The starting design is a 66-residue minibinder with four helices, and it has no reliably predicted placement on its target, the recombinase RecT from an unclassified Pseudoalteromonas. Every structure and binding outcome here is computed, not measured.

Target: MSHNNYIDLFLNKEFRAQLIATYQTNKIDRSFDVNEINSQLRELFAWITSQVNKQKLYSNRKPSFDSIKPKELARCILEIANMGLSINPYDKEAYLFIHWESHCEQVFPTVKIGIQGMNQFYGACSKIKSTNFSVVHDGDQFEWYGENTPPRFIHSYTTDGNAIVAAFSVITFTDGTFYCSYIGTSEIQSIISDKTHMADDAGISAWVNFTSRCVRNVILRRTFNSLANILGLLPNNRSINDSGVVVKVEQQTPNVPQTTSLTEESVSDEDFAALLANQLEQ

Starting design: MSRRERARRLVKFVLGEYYGGDPDEYKHFAPDTLEGMALMLEDLIEESDSPEMRRMAEIVLQKVRE

Here is the predicted structure of the unmutated complex.
Amino acid sequence: MSHNNYIDLFLNKEFRAQLIATYQTNKIDRSFDVNEINSQLRELFAWITSQVNKQKLYSNRKPSFDSIKPKELARCILEIANMGLSINPYDKEAYLFIHWESHCEQVFPTVKIGIQGMNQFYGACSKIKSTNFSVVHDGDQFEWYGENTPPRFIHSYTTDGNAIVAAFSVITFTDGTFYCSYIGTSEIQSIISDKTHMADDAGISAWVNFTSRCVRNVILRRTFNSLANILGLLPNNRSINDSGVVVKVEQQTPNVPQTTSLTEESVSDEDFAALLANQLEQ
Amino acid sequence: MSRRERARRLVKFVLGEYYGGDPDEYKHFAPDTLEGMALMLEDLIEESDSPEMRRMAEIVLQKVRE
């Protein structure tokens, strides 16, 4: 009969139809054809099956994907699709992990957005005209004017060997407005120090040999997390943390009373089917 | 620090470089046996399209097998 909960999900034709519909209306207006979507779903199935087969070798006493409810897996897959990102793990845009939450004593999948997914977002998002992610070295001319005005930045190639003193981003929206992010000297130096110490101890040289590129990725990821909130990529009860993990919002909503009741409404199989029917009626 | 604990720290660092983020985020995903670590690193080496990432995983795999 049924062998694994995730298998039933992947064979479910209503889920496939919902996935296709979700991709067609994704938040960044990225184009996907049905053949791409089916291929991504097949690759994800193969990857999950591989993880289930290896569960005892990877386990830190955690269960595998065959232990989670299909509706929780479906939620994660649809979250990735709604962001306009590939669910094929080999595209490295987004990843699924199994998390054991000791506070809830429940097993659930967790979505993590990868750096390639963030790059794809920046390149494909219909609201973004251009992006700039820059590292500031000692000796560069740099003046910060806040989140809505691009900083003054003049880079000299003679400073490329100097200490890194800041990182910033400039996102230009198609309407001509800006969003800018900044990481100052104290924080950047702390990040570099922590990462370099860990790399030296391991004999791994990426942060030592490629520090500027690694710092660029830090600001790139931090900017993505802010833009996810600004552009409404996720429901109000979800956010992306500094590491690109989609988490439930635990901080209190603003003290303003919310008209939406508590999110205690779980997505049951019946509620999931009703959601599909409602979406198809629109 | 035990050999297994040091190897596990290196695996978490590799996972952070491969998937992004801090190594501490992978404390629940990194294998807790040397055999599991080796298998995961072999998978990363096979899946990697980056010579730099492959070399990093190979270095850590050697340390796991010592």

Each trial mutates the running best, initially the starting design, and is compared with it.

Q: R9W/L10I/G20L changes two helix 1 residues and a loop glycine, none with known contacts. Keep or toss, going by predicted binding?

A: Toss; predicted binding worsens. The binder still has no settled position, so contacts cannot explain why.

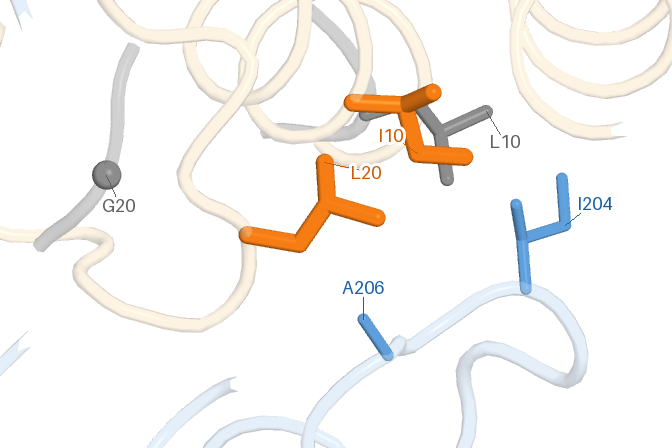
G20L and L10I near target I204 and A206, with the old binder laid onto the new pose, old side chains gray, new ones orange and target residues blue. These views use one predicted model apiece and draw its polar contacts as dashes; the discussion ignores those that don't recur across predictions.

Q: D22M/E25S/F29L alters a loop residue and two in helix 2, again without known contacts. Is this a worse binder than the running best?

A: Yes, it is predicted to bind worse. Two negative charges are gone, but the placement remains too uncertain to suggest a cause.

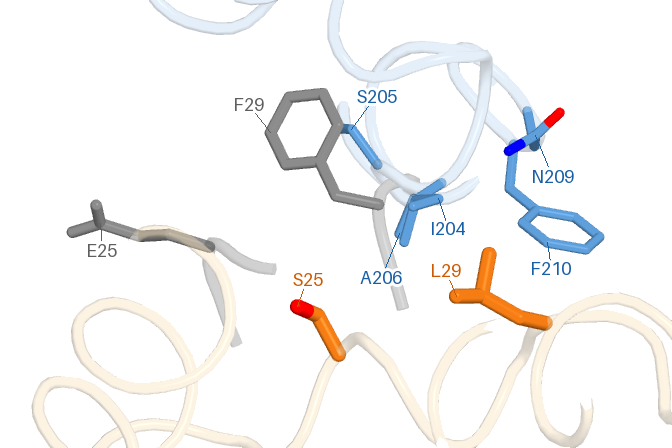
F29L and E25S near target I204, S205 and F210, with the old binder laid onto the new pose.

Q: K27E/H28E/F29E puts glutamates at three helix 2 positions with no established partners. Could it boost affinity?

A: Yes, predicted binding improves greatly, and this becomes the running best. The binder now docks convincingly. E28 packs against and hydrogen-bonds to target H99, and its backbone bonds to target K62. E29 rests on target F97, while E27 has no lasting partner. Added negative charge may suit a surface bearing target R61, K62 and K112, though no single mutation can be credited.

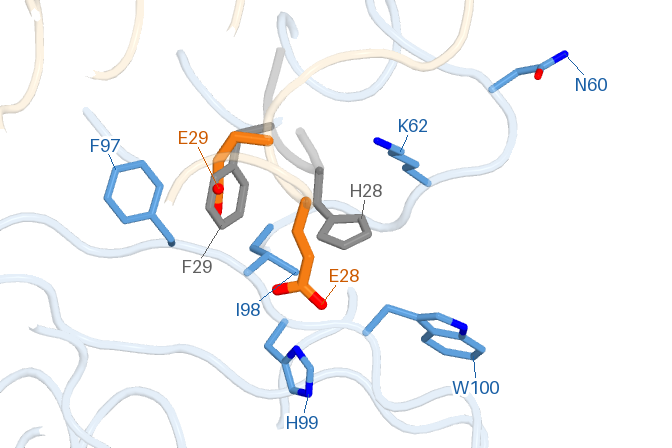
H28E and F29E beside target K62, F97, H99 and W100.

Q: Y19F removes the hydroxyl from a helix 1 tyrosine that packs against target Y95 and F97. Is this variant going to bind worse?

A: Yes, worse in the prediction. F19 keeps both aromatic partners, but binder E25 loses its packing on target S243, and binder E47 its salt bridge to target K54. The hydroxyl may help seat the binder in a way that the ring alone cannot.

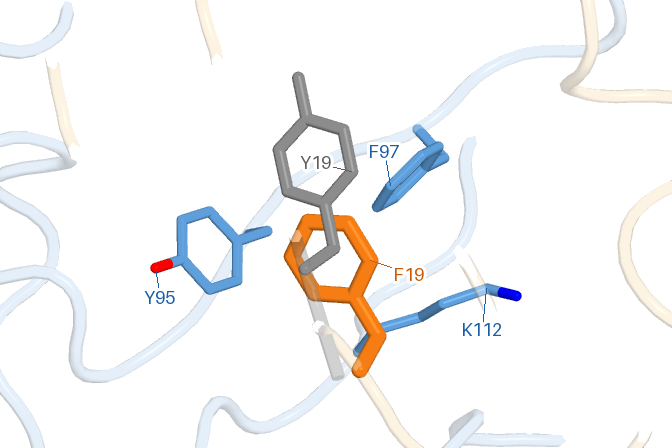
Y19F beside target Y95, F97 and K112.

Q: F13M/E25N/A30L spans helix 1, helix 2 and a loop. F13 packs against target M198 and A199, E25 forms salt bridges with target K112 and R221, and A30's backbone bonds to target K62. Keep or toss?

A: Toss; predicted binding worsens sharply, and the docking becomes uncertain. Losing an aromatic anchor, losing a paired charge or crowding the loop could each be responsible.

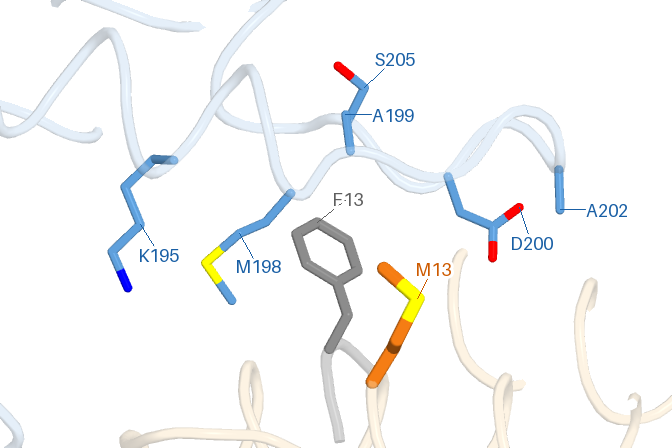
F13M near target K195, M198 and A199.

Q: In Y19L/G36D/E52Q, Y19 rests on target Y95 and F97, G36 in helix 3 grazes target Y58, and E52 in helix 4 has no regular partner. Is the result a worse binder than the running best?

A: Yes, it is predicted to bind far worse, with no dependable placement. Leucine may fit the aromatic patch poorly, or aspartate may crowd target Y58.

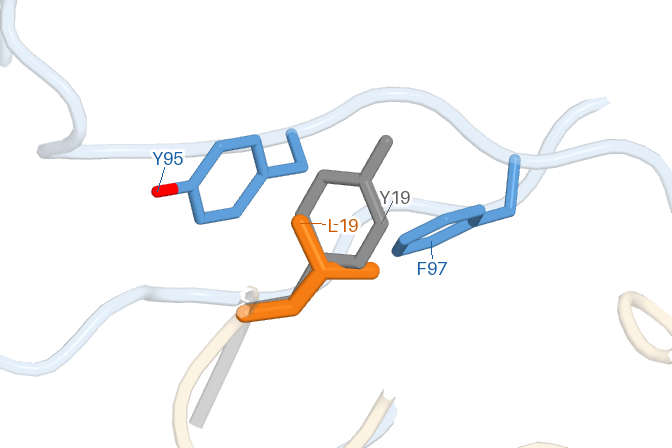
Y19L beside target Y95 and F97, with the variant laid onto the earlier design's pose.

Q: E25D/E28A/E52D shortens three glutamates. E25 pairs with target K112 and R221, E28 bonds to target H99 and K62, and E52 is unengaged. Could this boost affinity?

A: No, predicted binding falls steeply. D25 hydrogen-bonds to target S243 but loses the salt bridges. A28 only brushes target K62, I98 and W100, and D52 skims target A206 and F210. A new salt bridge from binder D49 to target K92 does not compensate. Helix 2 probably needs glutamate's reach at 25, 28 or both.

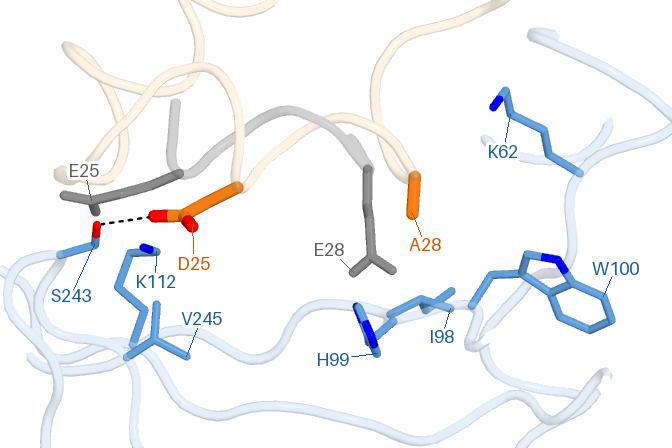
E28A and E25D among target K62, H99, W100, K112 and S243.

Q: L39R replaces a helix 3 leucine that packs against target L57 and Y58. Will this variant bind worse?

A: No, it is predicted to bind better, and it becomes the running best. R39 keeps both partners, and binder E28 gains a hydrogen bond to the backbone of target W100. Arginine's long stem can presumably pack like leucine while its charged tip stays in water, though the contacts only partly explain the gain.

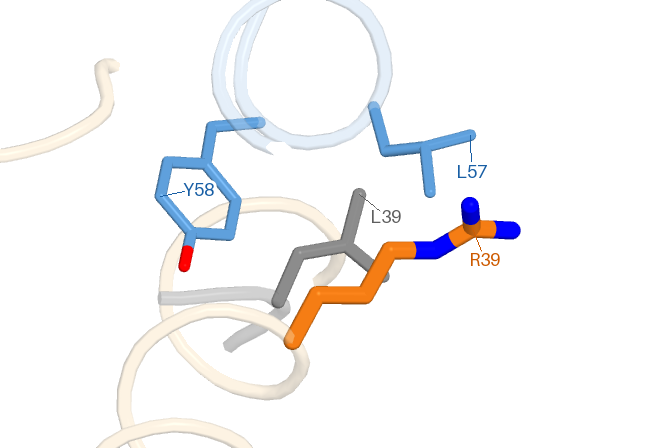
L39R against target L57 and Y58.

Q: In Y18R/R55E/I59A, Y18 in helix 1 grazes target Y95. In helix 4, R55 brushes target I204 and I59 packs against it. Keep or toss?

A: Keep; predicted binding improves, making this the running best. R18 sits near the like-charged target K92, E55 skims target S205, and A59 lightly touches target A202 and I204. Elsewhere, binder F13, E17 and M56 now pack against target W207. E17 gives up its hydrogen bond to that tryptophan, and binder G21 and D22 release target K195. A smaller residue at 59 may let the helices settle around W207, but this trial does not isolate it.

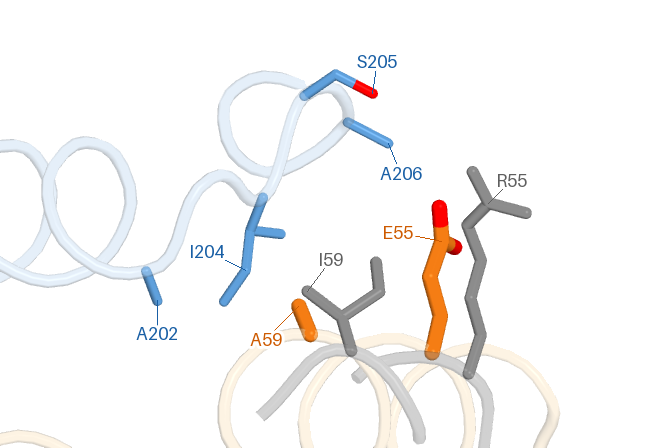
I59A and R55E beside target A202, I204 and S205.

Q: R8V/R9Y/E28Q touches helices 1 and 2. R8 lies near the like-charged target K62, R9 packs against target M198, and E28 bonds to target K62, H99 and W100. Is this a worse binder than the running best?

A: Yes, it is predicted to bind worse. V8 has no lasting contact, and Y9 still rests on M198. Q28 keeps the bonds to K62 and W100 but packs on W100 instead, leaving H99. Binder P31 and D32 gain contacts with target Y58 and S59, while F13 and E17 come off target W207 and E52 off target F210. Those losses probably outweigh any relief from repulsion.

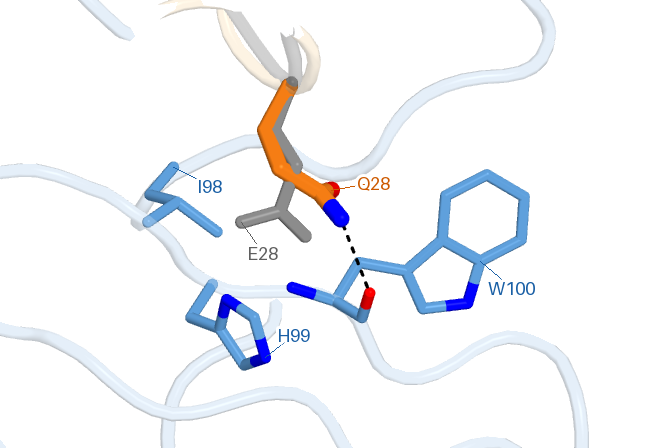
E28Q beside target I98, H99 and W100.

Q: In F13Y/G21F/E29D, F13 nestles among target K195, M198, A199 and W207, loop residue G21 grazes target R221, and E29 rests on target F97. Could these mutations boost affinity?

A: No, predicted binding drops heavily and the binder loses its defined position. A hydroxyl may not suit F13's largely hydrophobic site, the loop may need glycine's flexibility, or aspartate may fall short of F97.

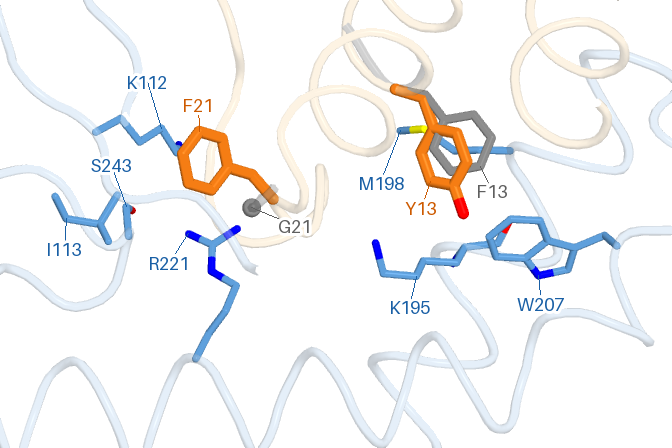
F13Y and G21F near target M198, W207 and R221, with the variant laid onto the earlier design's pose.

Q: A59M enlarges the helix 4 alanine that lightly touches target A202 and I204. Is this variant going to bind worse?

A: Yes, far worse in the prediction. M59 packs against target G203, binder F13 picks up target I204, and G21 and D22 regain target K195, as when position 59 was isoleucine. However, binder L10, E17 and E52 lose their packing on target D201, W207 and F210, respectively. Bulk here seems to push the binder into a less favorable seating.

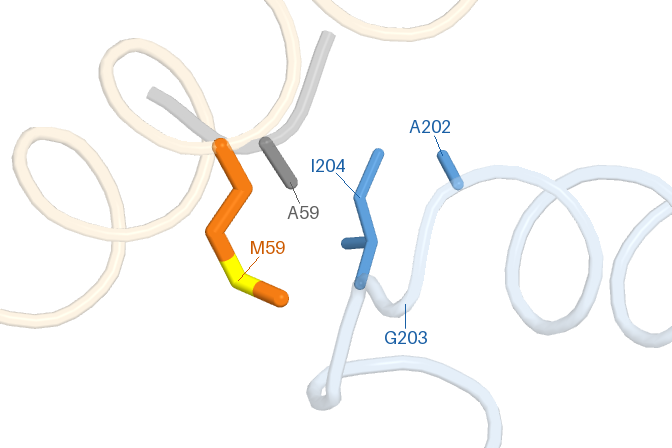
A59M beside target A202, G203 and I204.

Q: G36Y puts a ring on the helix 3 glycine that grazes target Y58. Keep or toss?

A: Toss; predicted binding worsens greatly, and no clear docking survives. The helix probably lies too close to Y58 to admit a large side chain, which would also fit the earlier trial containing G36D.

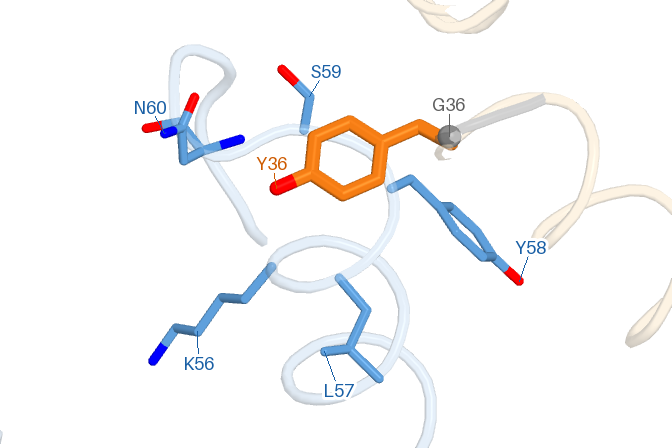
G36Y near target L57, Y58 and S59, with the variant laid onto the earlier design's pose.

Q: In Y19L/M40E/E47D, Y19 packs against target Y95 and F97. In helix 3, M40 packs against target Y58 and E47 forms a salt bridge with target K54. Is this a worse binder than the running best?

A: Yes, it is predicted to bind much worse, without a reliable placement. Removing a ring, putting charge in a packing position and shortening a salt-bridge partner are all plausible causes.

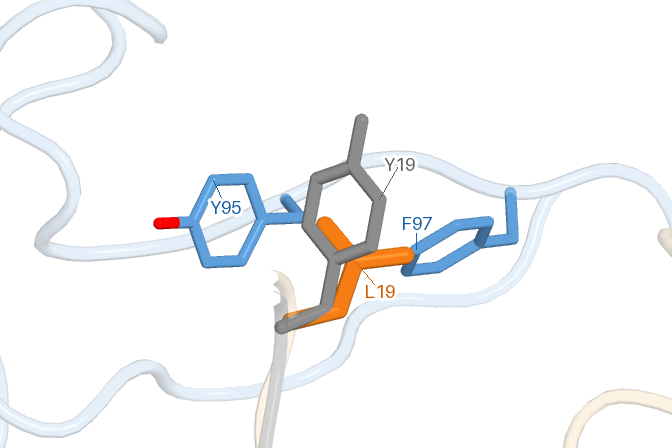
Y19L beside target Y95 and F97, with the variant laid onto the earlier design's pose.

Q: In E29R/P31F/V60I, E29 rests on target F97, loop residue P31 brushes target Y58 and K62, and V60 in helix 4 grazes target A202. Could this boost affinity?

A: No, predicted binding is far weaker and the pose becomes doubtful. Arginine may be repelled by the target's basic residues, or the larger side chains at 31 and 60 may not fit.

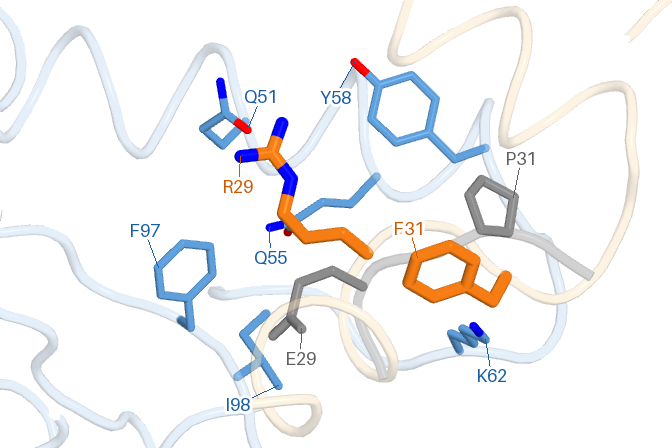
E29R and P31F near target Y58, K62 and F97, with the variant laid onto the earlier design's pose.

Q: In Y19E/G21L/Y26R, Y19 packs against target Y95 and F97, G21 grazes target R221, and Y26 in helix 2 packs against target F97 and K112. Will this variant bind worse?

A: Yes, it is expected to bind far worse, and its placement is unresolved. Both rings that met F97 become charged residues, which probably undoes that patch, although G21L may contribute.

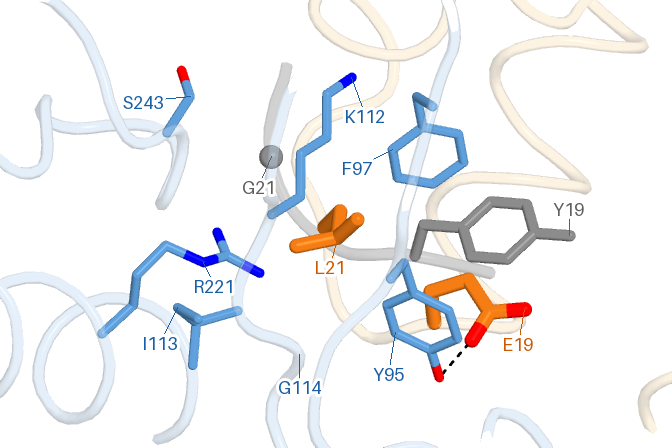
Y19E and G21L near target Y95, F97, K112 and R221.

The best design overall carries K27E/H28E/F29E, L39R and Y18R/R55E/I59A. It has a confidently modelled interface and is predicted to bind far better than the start.

Final design: MSRRERARRLVKFVLGERYGGDPDEYEEEAPDTLEGMARMLEDLIEESDSPEMREMAEAVLQKVRE

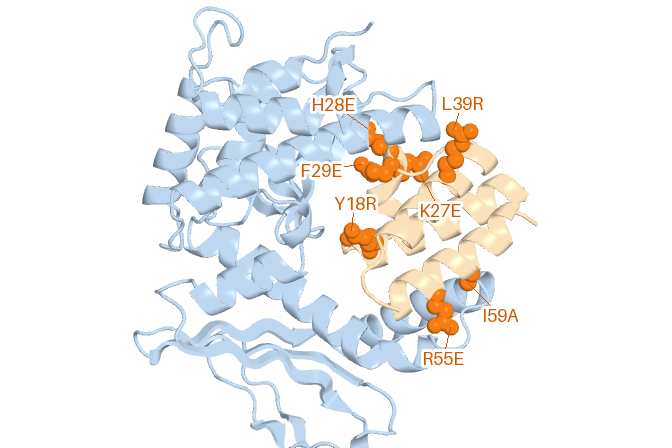
The final complex, with the target pale blue, the binder pale orange and side chains that differ from the start as orange spheres.

The predictions favor a binder with aromatic anchors and well-placed acids. Target Y95 and F97 suit tyrosine at binder position 19, supported by Y26 on F97. The target's M198, A199 and W207 patch suits phenylalanine at 13, with E17 and M56 also packing on W207. Target L57 and Y58 take arginine at 39, and Y58 also takes M40 and D43.

Helix 2 favors glutamates at 25, 28 and 29, facing target K112, H99 and F97. Binder E17, D32, E47 and D49 add salt bridges to target K195, R61 and K62, K54, and K92, respectively.

The clearest things to avoid, each tested alone, are bulk at binder positions 36 and 59 and loss of the Y19 hydroxyl. Shortening or neutralizing the interface glutamates, replacing F13 and enlarging G21 also look unfavorable in the predictions, though these were tried only in combination.